Nanobody against a PPC domain from Reinekea sp.: substitutions at the interface

The binder covers one side of the target, where a strand near the end of the chain and the loop that follows it lie beside residues from an earlier strand and loop. The target is a PPC domain-containing protein from Reinekea sp., and the sequence used may be one domain of it. The binder is a nanobody, numbered here sequentially along the chain. Every effect reported below rests on an interface score from a structure prediction model; the structures are computed too, and nothing was measured.

Target: QELHYGPVPIAMQSDFLASITGTHDADLYVRFSSSPSTTSYDCRPYNSGSLETCALTAPAGTSSAYVMVRGYSAQASDFELTLTYFPE
Starting nanobody: QVQLQESGGGLVQAGGSLRLSCAASGSISSDYPMGWYRQAPGKEREFVAGINRSGSTSYADSVKGRFTISRDNDTVYLQMNSLKPEDTAVYYCAAHLVRISGRPEELGYWGQGTQVTVSS

Folding the sequences together gives this model.
């Protein structure tokens, strides 16, 4: 199960933070400029537990970020995803 | 309801300094990144500087080395040194996040802006 969010309009060269809480069965993927997949991403944390975080700086020429939450039965109501960023 | 209030704008000669402040009028979580944008007449709004919840800072190339962002709890500051006429703009404070638990909820706050004018 994959839940996709984006494009998120972001200012280039600014910090982008994505955090997920509430379930340990979901994996967080972040990618600039296009949707992530299990094999294509800029950040995929491997920490166990109920908190996963990606902290990235948008490269020059980047105007969007995409986020995927993936899990066996990932439902949007099973977790809280927080995106903190500087909008374009 | 939270409101952001900018202060510290004004008229200054090139080479001078100004310090902008942005204070939240209500409770704002320390989780919010806070930052500054500016918009000059006839131009698109552009990001200037930001500070995230960990204290990590980021800057547009045009202001690096001249501007410094800092934060004390719910108040964020922008120290602007070596000002140039090109820095003339309305400066906006912003705090922004999106929470998604079921339905996306965008929680964004923008100030009304403070004018900075740099004369040659």
């Amino acid at each position: 199960q994959e839940l996709h969010y984006g494009p998120v309009p972001i200012a280039m060269q600014s910090d982008f933070l994505a955090s997920i809480t509430g379930t340990h069965d979901a994996d967080l993927y972040v990618r600039f400029s296009s949707s992530p997949s299990t094999t294509s991403y800029d950040c995929r944390p491997y920490n166990s537990g109920s908190l996963e975080t990606c902290a990235l700086t948008a490269p020059a020429g980047t105007s969007s970020a995409y986020v995927m939450v993936r899990g066996y039965s990932a439902q949007a109501s099973d977790f809280e995803l927080t995106l903190t960023y500087f909008p374009e | 309801q939270v409101q952001l209030q900018e202060s510290g704008g004004g008229l200054v000669q090139a080479g001078g300094s100004l310090r902008l402040s942005c204070a939240a009028s209500g409770s704002i979580s320390s989780d919010y990144p806070m930052g500054w944008y500016r918009q000059a007449p006839g131009k698109e709004r552009e990001f200037v500087a930001g500070i995230n919840r960990s204290g990590s800072t980021s800057y547009a190339d045009s202001v690096k080395g001249r501007f410094t962002i800092s934060r004390d709890n719910d108040t964020v500051y922008l120290q602007m040194n070596s000002l140039k006429p090109e820095d003339t703009a309305v400066y906006y404070c912003a705090a922004h996040l999106v929470r998604i638990s079921g339905r996306p909820e965008e929680l964004g706050y923008w100030g009304q802006g403070t004018q900075v004018t740099v004369s040659s």

The surface was mixed in character. The target's Y5, L81, L83, Y85 and F86 offered greasy or aromatic contacts, while D15, S19, E80 and T84 offered polar or charged ones. In the starting model, CDR3 did much of the work. V98 and I100 formed backbone-to-backbone hydrogen bonds with the target's L83 and L81, G102 did the same with A76, and R99 made a salt bridge with E80. In CDR2, N52 and S56 both hydrogen-bonded to the target's D15. P33 in CDR1 packed against T84 and F86, and the framework residues Y37 and F47 also leaned on F86.

The first mutant carried Y32M+S54N, in CDR1 and CDR2. Taken together, the two substitutions may well make the nanobody bind more tightly than the starting sequence, according to the prediction. Residue 32 had no steady contact with the target before or after. S54 had none either, but N54 packed against the target's L17, and nearby N52 gained hydrogen bonds to T84 and to the backbone of D15. Y37 lost its packing on F86 and P87. The larger asparagine may have helped by reaching L17, though the two substitutions were not separated. Both were kept, and this became the parent sequence.

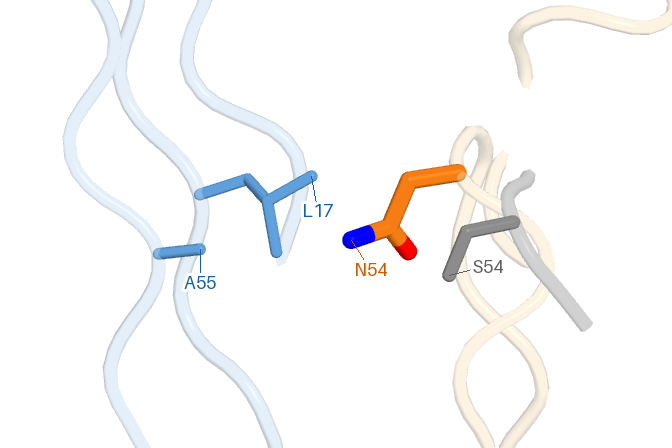
Close-up of S54N, old side chain gray and new one orange, with the target's L17 and A55 in blue. The close-ups each come from a single predicted structure, whose polar contacts are dashed; some don't hold up in repeat predictions, and the text doesn't count them.

The next mutant combined I51M in CDR2 with G102N in CDR3. What I51M+G102N did to predicted binding was leave it about as it was. Residue 51 only grazed the target's F86, as isoleucine and as methionine. G102 had a backbone-to-backbone hydrogen bond with the target's A76; N102 lost it and made only light contact with A76 and S77. That bond may therefore count for little, unless the other substitution made up for its loss. The parent sequence stayed the same.

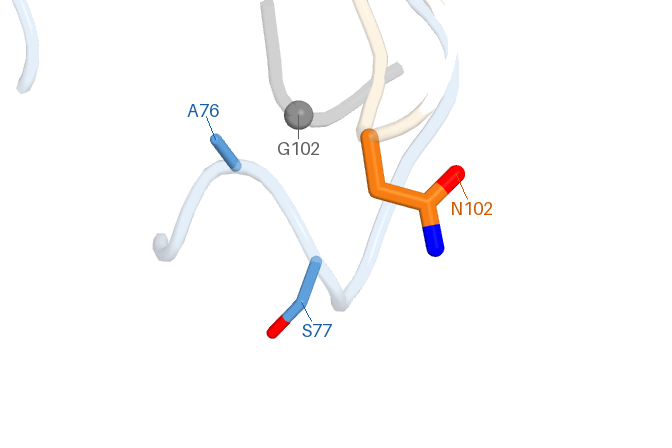
Close-up of G102N with the target's A76 and S77.

S56K placed a long, positively charged side chain in CDR2. The interface with the target after S56K was plausibly less stable, by the prediction. S56 had hydrogen-bonded to the target's D15. K56 formed a salt bridge with D15 and a hydrogen bond to T57 of the target, which looks like a gain on paper. However, N52 lost its hydrogen bonds to T84 and to the backbone of D15. The bulkier lysine may have disturbed this neighboring network. The substitution was not carried forward.

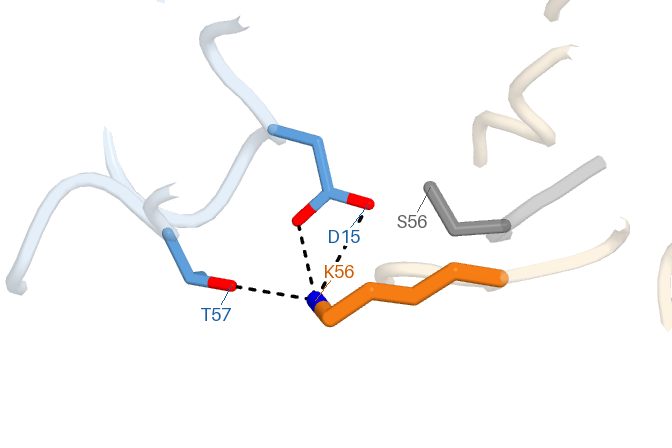
Close-up of S56K with the target's D15 and T57.

H96Y changed a CDR3 residue that sat against the target's Y85 and P87. Introduced into this binder, H96Y was a predicted setback for binding. Y96 still packed on Y85 and P87 but lost the hydrogen bond that H96 had made to Y85. N52 again lost contacts, here with D15 and T84, while R45 of the nanobody gained a hydrogen bond to the backbone of the target's E88. The larger ring may have fitted less well than histidine. The parent sequence kept H96.

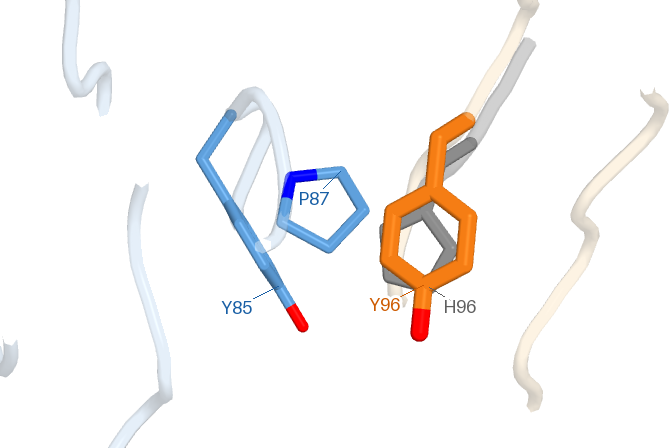
Close-up of H96Y with the target's Y85 and P87.

R99I replaced a charged CDR3 side chain with a greasy one. Predicted affinity annotation (R99I): no clear departure from the parent sequence. R99 had packed on the target's E80 and formed a salt bridge with it; I99 kept the packing and lost the salt bridge. On an exposed surface, an ion pair can be worth little once the cost of removing water is paid, which may be why its loss passed almost unnoticed. R99 stayed in the parent sequence.

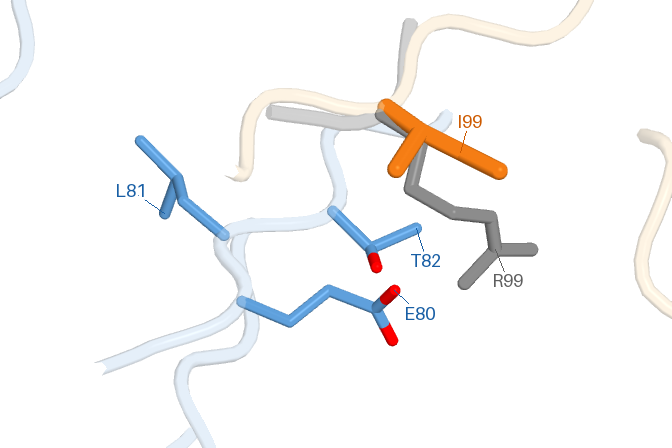
Close-up of R99I with the target's E80, L81 and T82.

S58G+H96F altered CDR2 and CDR3 at once. Taken together, these substitutions may well make the nanobody bind less tightly than the parent sequence, by the prediction. S58 had packed on the target's S14 and hydrogen-bonded to the backbone of D15, whereas G58 only grazed Q13 and D15. F96 kept its packing on P87 but lost both the packing and the hydrogen bond to Y85. Both changes removed polar side-chain contacts, a likely cause, but their shares cannot be told apart. Neither was kept.

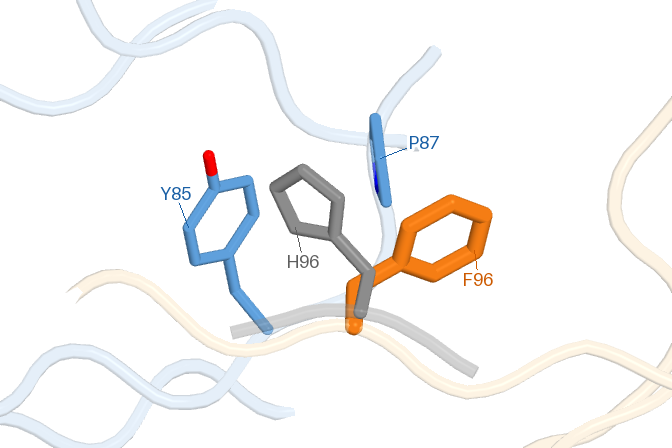
Close-up of H96F with the target's Y85 and P87.

G35E+T57K+Y59R put three charged side chains into CDR1 and CDR2. What this combination did to predicted binding was weaken it by a large margin. In the parent sequence, all three positions made only light contact: G35 with the target's F86, T57 with D15 and Y59 with Q13. In the mutant, the model could not place the nanobody on the target with confidence, so there were no reliable new contacts to read. Charge and bulk near an aromatic residue may have been part of the problem at position 35, but the three substitutions were not separated. None was kept.

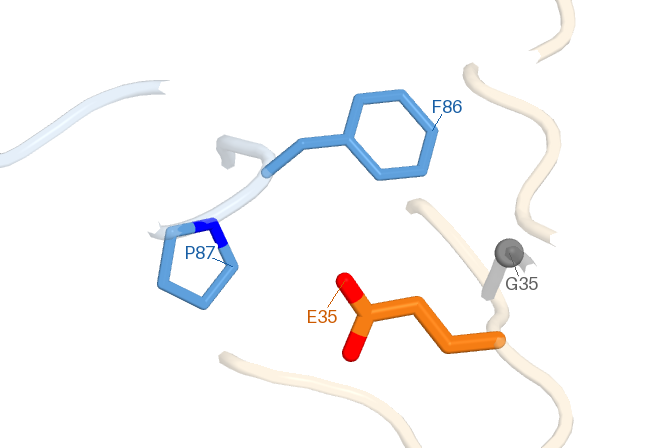
Close-up of G35E with the target's F86 and P87.

R53Y+R99P+I100F changed one residue in CDR2 and two in CDR3. The interface with the target after these substitutions was plausibly far less stable, by the prediction. R53 had packed on the target's L17 and T84 and hydrogen-bonded to S19 and T84. I100 had packed on Y5 and L81 and shared a backbone hydrogen bond with L81. The model gave no dependable placement for the mutant. Proline is rigid and cannot donate a backbone hydrogen bond, so it may have disturbed CDR3, but no single substitution can be blamed. The parent sequence was unchanged.

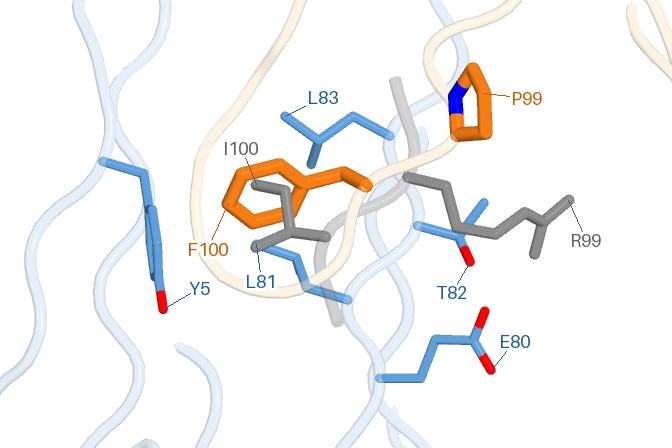
Close-up of I100F and R99P with the target's Y5, E80, L81, T82 and L83.

G35R tested a large, positively charged side chain at position 35 by itself. Introduced into this binder, G35R was a large predicted setback for binding. G35 had only brushed the target's F86, and with R35 the model again found no reliable placement. A glycine at a close contact leaves little room for a long side chain, which is a plausible reason. G35 was retained.

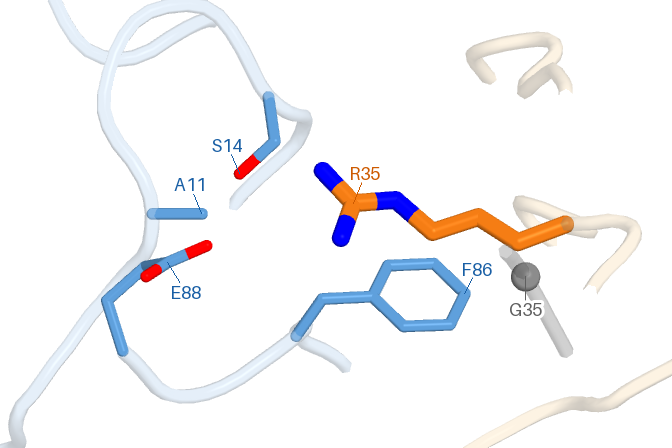
Close-up of G35R with the target's A11, S14, F86 and E88.

P33A trimmed a CDR1 residue that packed on the target's T84 and F86. Predicted affinity annotation (P33A): improvement over the parent sequence. A33 kept both contacts and added packing on Y85, while H96 lost its hydrogen bond to Y85. The smaller side chain may have allowed a closer fit. The result also suggests that the H96 bond is not indispensable. P33A joined Y32M and S54N in the parent sequence.

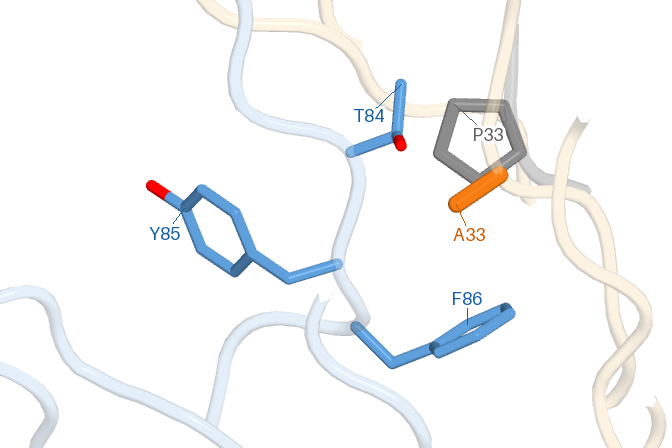
Close-up of P33A with the target's T84, Y85 and F86.

R53S+R99T shortened two arginines, one in CDR2 and one in CDR3. Taken together, they may well make the nanobody bind less tightly than the parent sequence, as modelled. R53 had packed on the target's L17 and T84 and hydrogen-bonded to S19 and T84; S53 only grazed L17 and T84. T99 packed on E80, which R99 in this parent had touched only lightly. The loss of reach at position 53 is the likelier cause, though the pair was not split. Both arginines stayed.

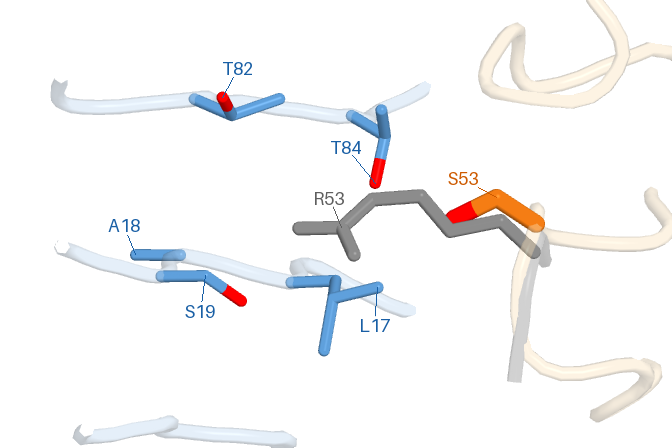
Close-up of R53S with the target's L17, A18, S19, T82 and T84.

S58Y+I100Y introduced two tyrosines, in CDR2 and CDR3. What this pair did to predicted binding was weaken it greatly. Y58 packed on the target's Q13 and S14 and hydrogen-bonded to the backbone of M12, but the bond from S58 to the backbone of D15 was gone. Y100 kept the contacts of I100 with Y5 and L81 and added L83. These contacts do not explain so large a drop; extra bulk may have strained the fit. Neither tyrosine was kept.

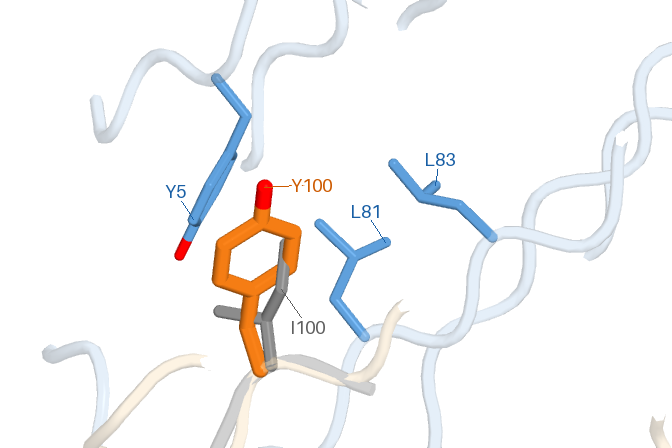
Close-up of I100Y with the target's Y5, L81 and L83.

N52V+I100D+G102Q spanned CDR2 and CDR3. The interface with the target after these substitutions was plausibly less stable, by the prediction. V52 gave up N52's hydrogen bonds to T84 but packed on the target's D15, L17, T84 and F86. D100 lost the packing on L81 while gaining a hydrogen bond to Y5, and Q102 lost the backbone bond with A76. A charged aspartate among greasy neighbors is a plausible culprit, although the three were never separated. The parent sequence held.

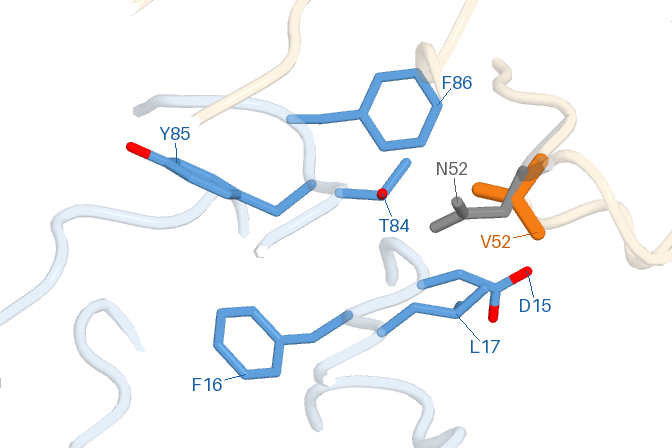
Close-up of N52V with the target's D15, F16, L17, T84, Y85 and F86.

D31L+N52I+R99I put greasy side chains at three positions in CDR1, CDR2 and CDR3. Introduced into this binder, the combination was a predicted improvement for binding. I52 replaced N52's hydrogen bonds to T84 with packing on the target's D15, L17, T84 and F86. I99 packed on E80, and the backbone of L31 hydrogen-bonded to T84. R53 lost its contacts with T84, and N54 lost its packing on L17. Greater greasy contact may explain the gain, but the share of each substitution is unknown. All three entered the parent sequence.

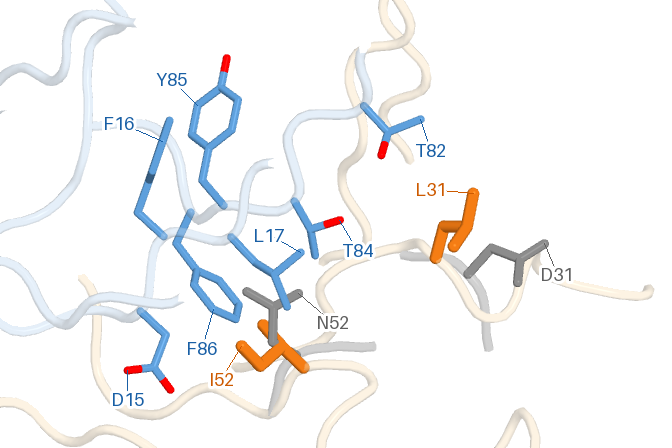
Close-up of N52I and D31L with the target's D15, F16, L17, T82, T84, Y85 and F86.

G35R was then tried again, in this newer parent sequence. Predicted affinity annotation (G35R): decline from the parent sequence. This time the model did place the nanobody, and R35 packed on the target's P87 and hydrogen-bonded to the backbone of Y85. In exchange, A33 lost its packing on T84 and Y85, and L31 lost its backbone bond to T84. The large arginine may have pushed its CDR1 neighbors out of place. G35 was kept.

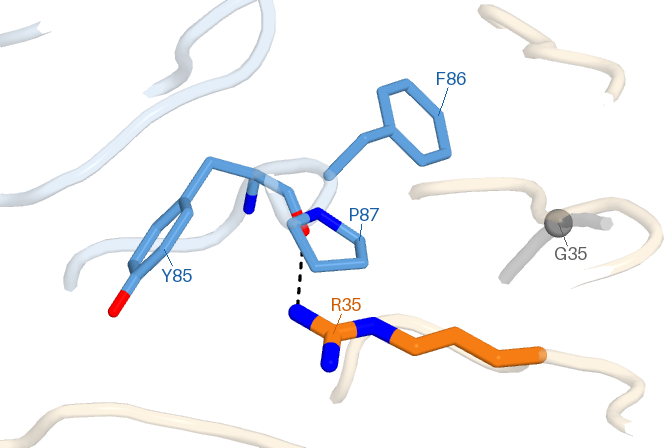
Close-up of G35R with the target's Y85, F86 and P87.

I100R+S101H+G102W replaced three consecutive CDR3 residues. Taken together, they may well make the nanobody bind far less tightly than the parent sequence, by the prediction. R100 formed a salt bridge with the target's E80 but lost all of I100's contacts with Y5 and L81. H101 packed on F79 and formed a backbone bond with L81, while W102 only grazed Y5. A33 and L31 also lost contacts in CDR1. Swapping a greasy contact for a charged one may have cost more than it returned, though the substitutions were not tested singly. None was kept.

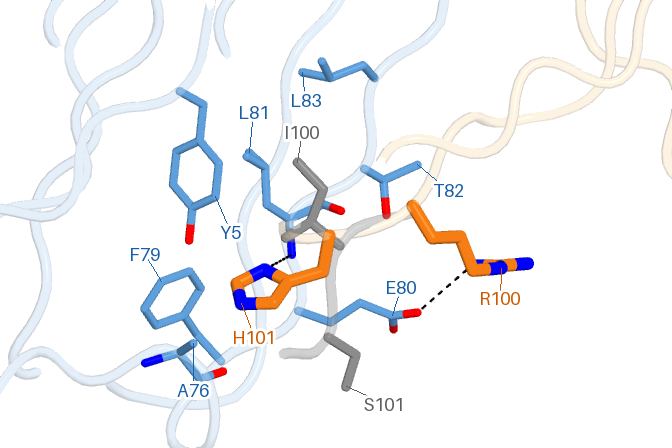
Close-up of I100R and S101H with the target's Y5, A76, F79, E80, L81, T82 and L83.

The best sequence overall was therefore the one carrying D31L+Y32M+P33A+N52I+S54N+R99I, predicted to bind far better than the starting nanobody.

Best nanobody: QVQLQESGGGLVQAGGSLRLSCAASGSISSLMAMGWYRQAPGKEREFVAGIIRNGSTSYADSVKGRFTISRDNDTVYLQMNSLKPEDTAVYYCAAHLVIISGRPEELGYWGQGTQVTVSS

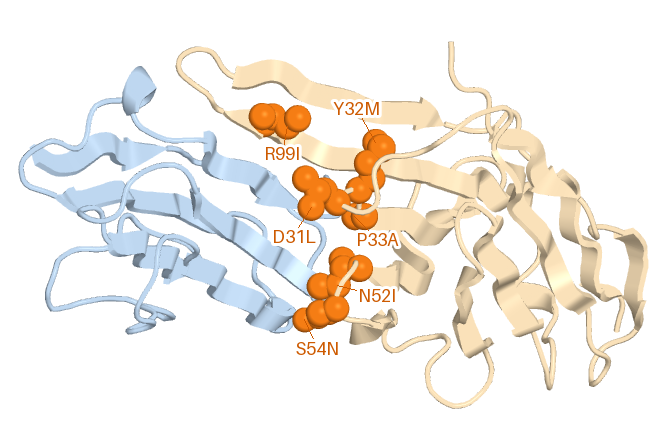
The whole final complex, target pale blue and binder pale orange, with the side chains that differ from the start as orange spheres.

What the predictions favor for this target is a CDR3 that runs along the strand holding L81 and L83, with a greasy residue at 100 facing Y5 and L81. Phenylalanine, tyrosine, aspartate and arginine at 100 all appeared in mutants that fared worse, though always alongside other changes. Position 99 tolerated the loss of its charge: isoleucine was neutral alone and part of an improved combination. Histidine is favored at 96, where tyrosine alone did worse and phenylalanine did worse in a pair. G102's backbone bond with A76 seems less critical, since asparagine there came with no clear loss.

In CDR1, a small residue suits position 33, and glycine should stay at 35, where arginine was unfavorable in two different parents. In CDR2, a greasy isoleucine at 52 looks suitable beside L17, T84 and F86, but it was tested only in company, and the similar valine appeared in a weaker combination. Small, polar serines are favored at 56 and 58 near D15, more firmly at 56, where lysine was tested alone. A long, polar arginine at 53, able to reach L17 and S19, also seems worth keeping. The main things to avoid are bulk where the fit is close and charge in place of greasy contacts; a new salt bridge did not guarantee a better prediction.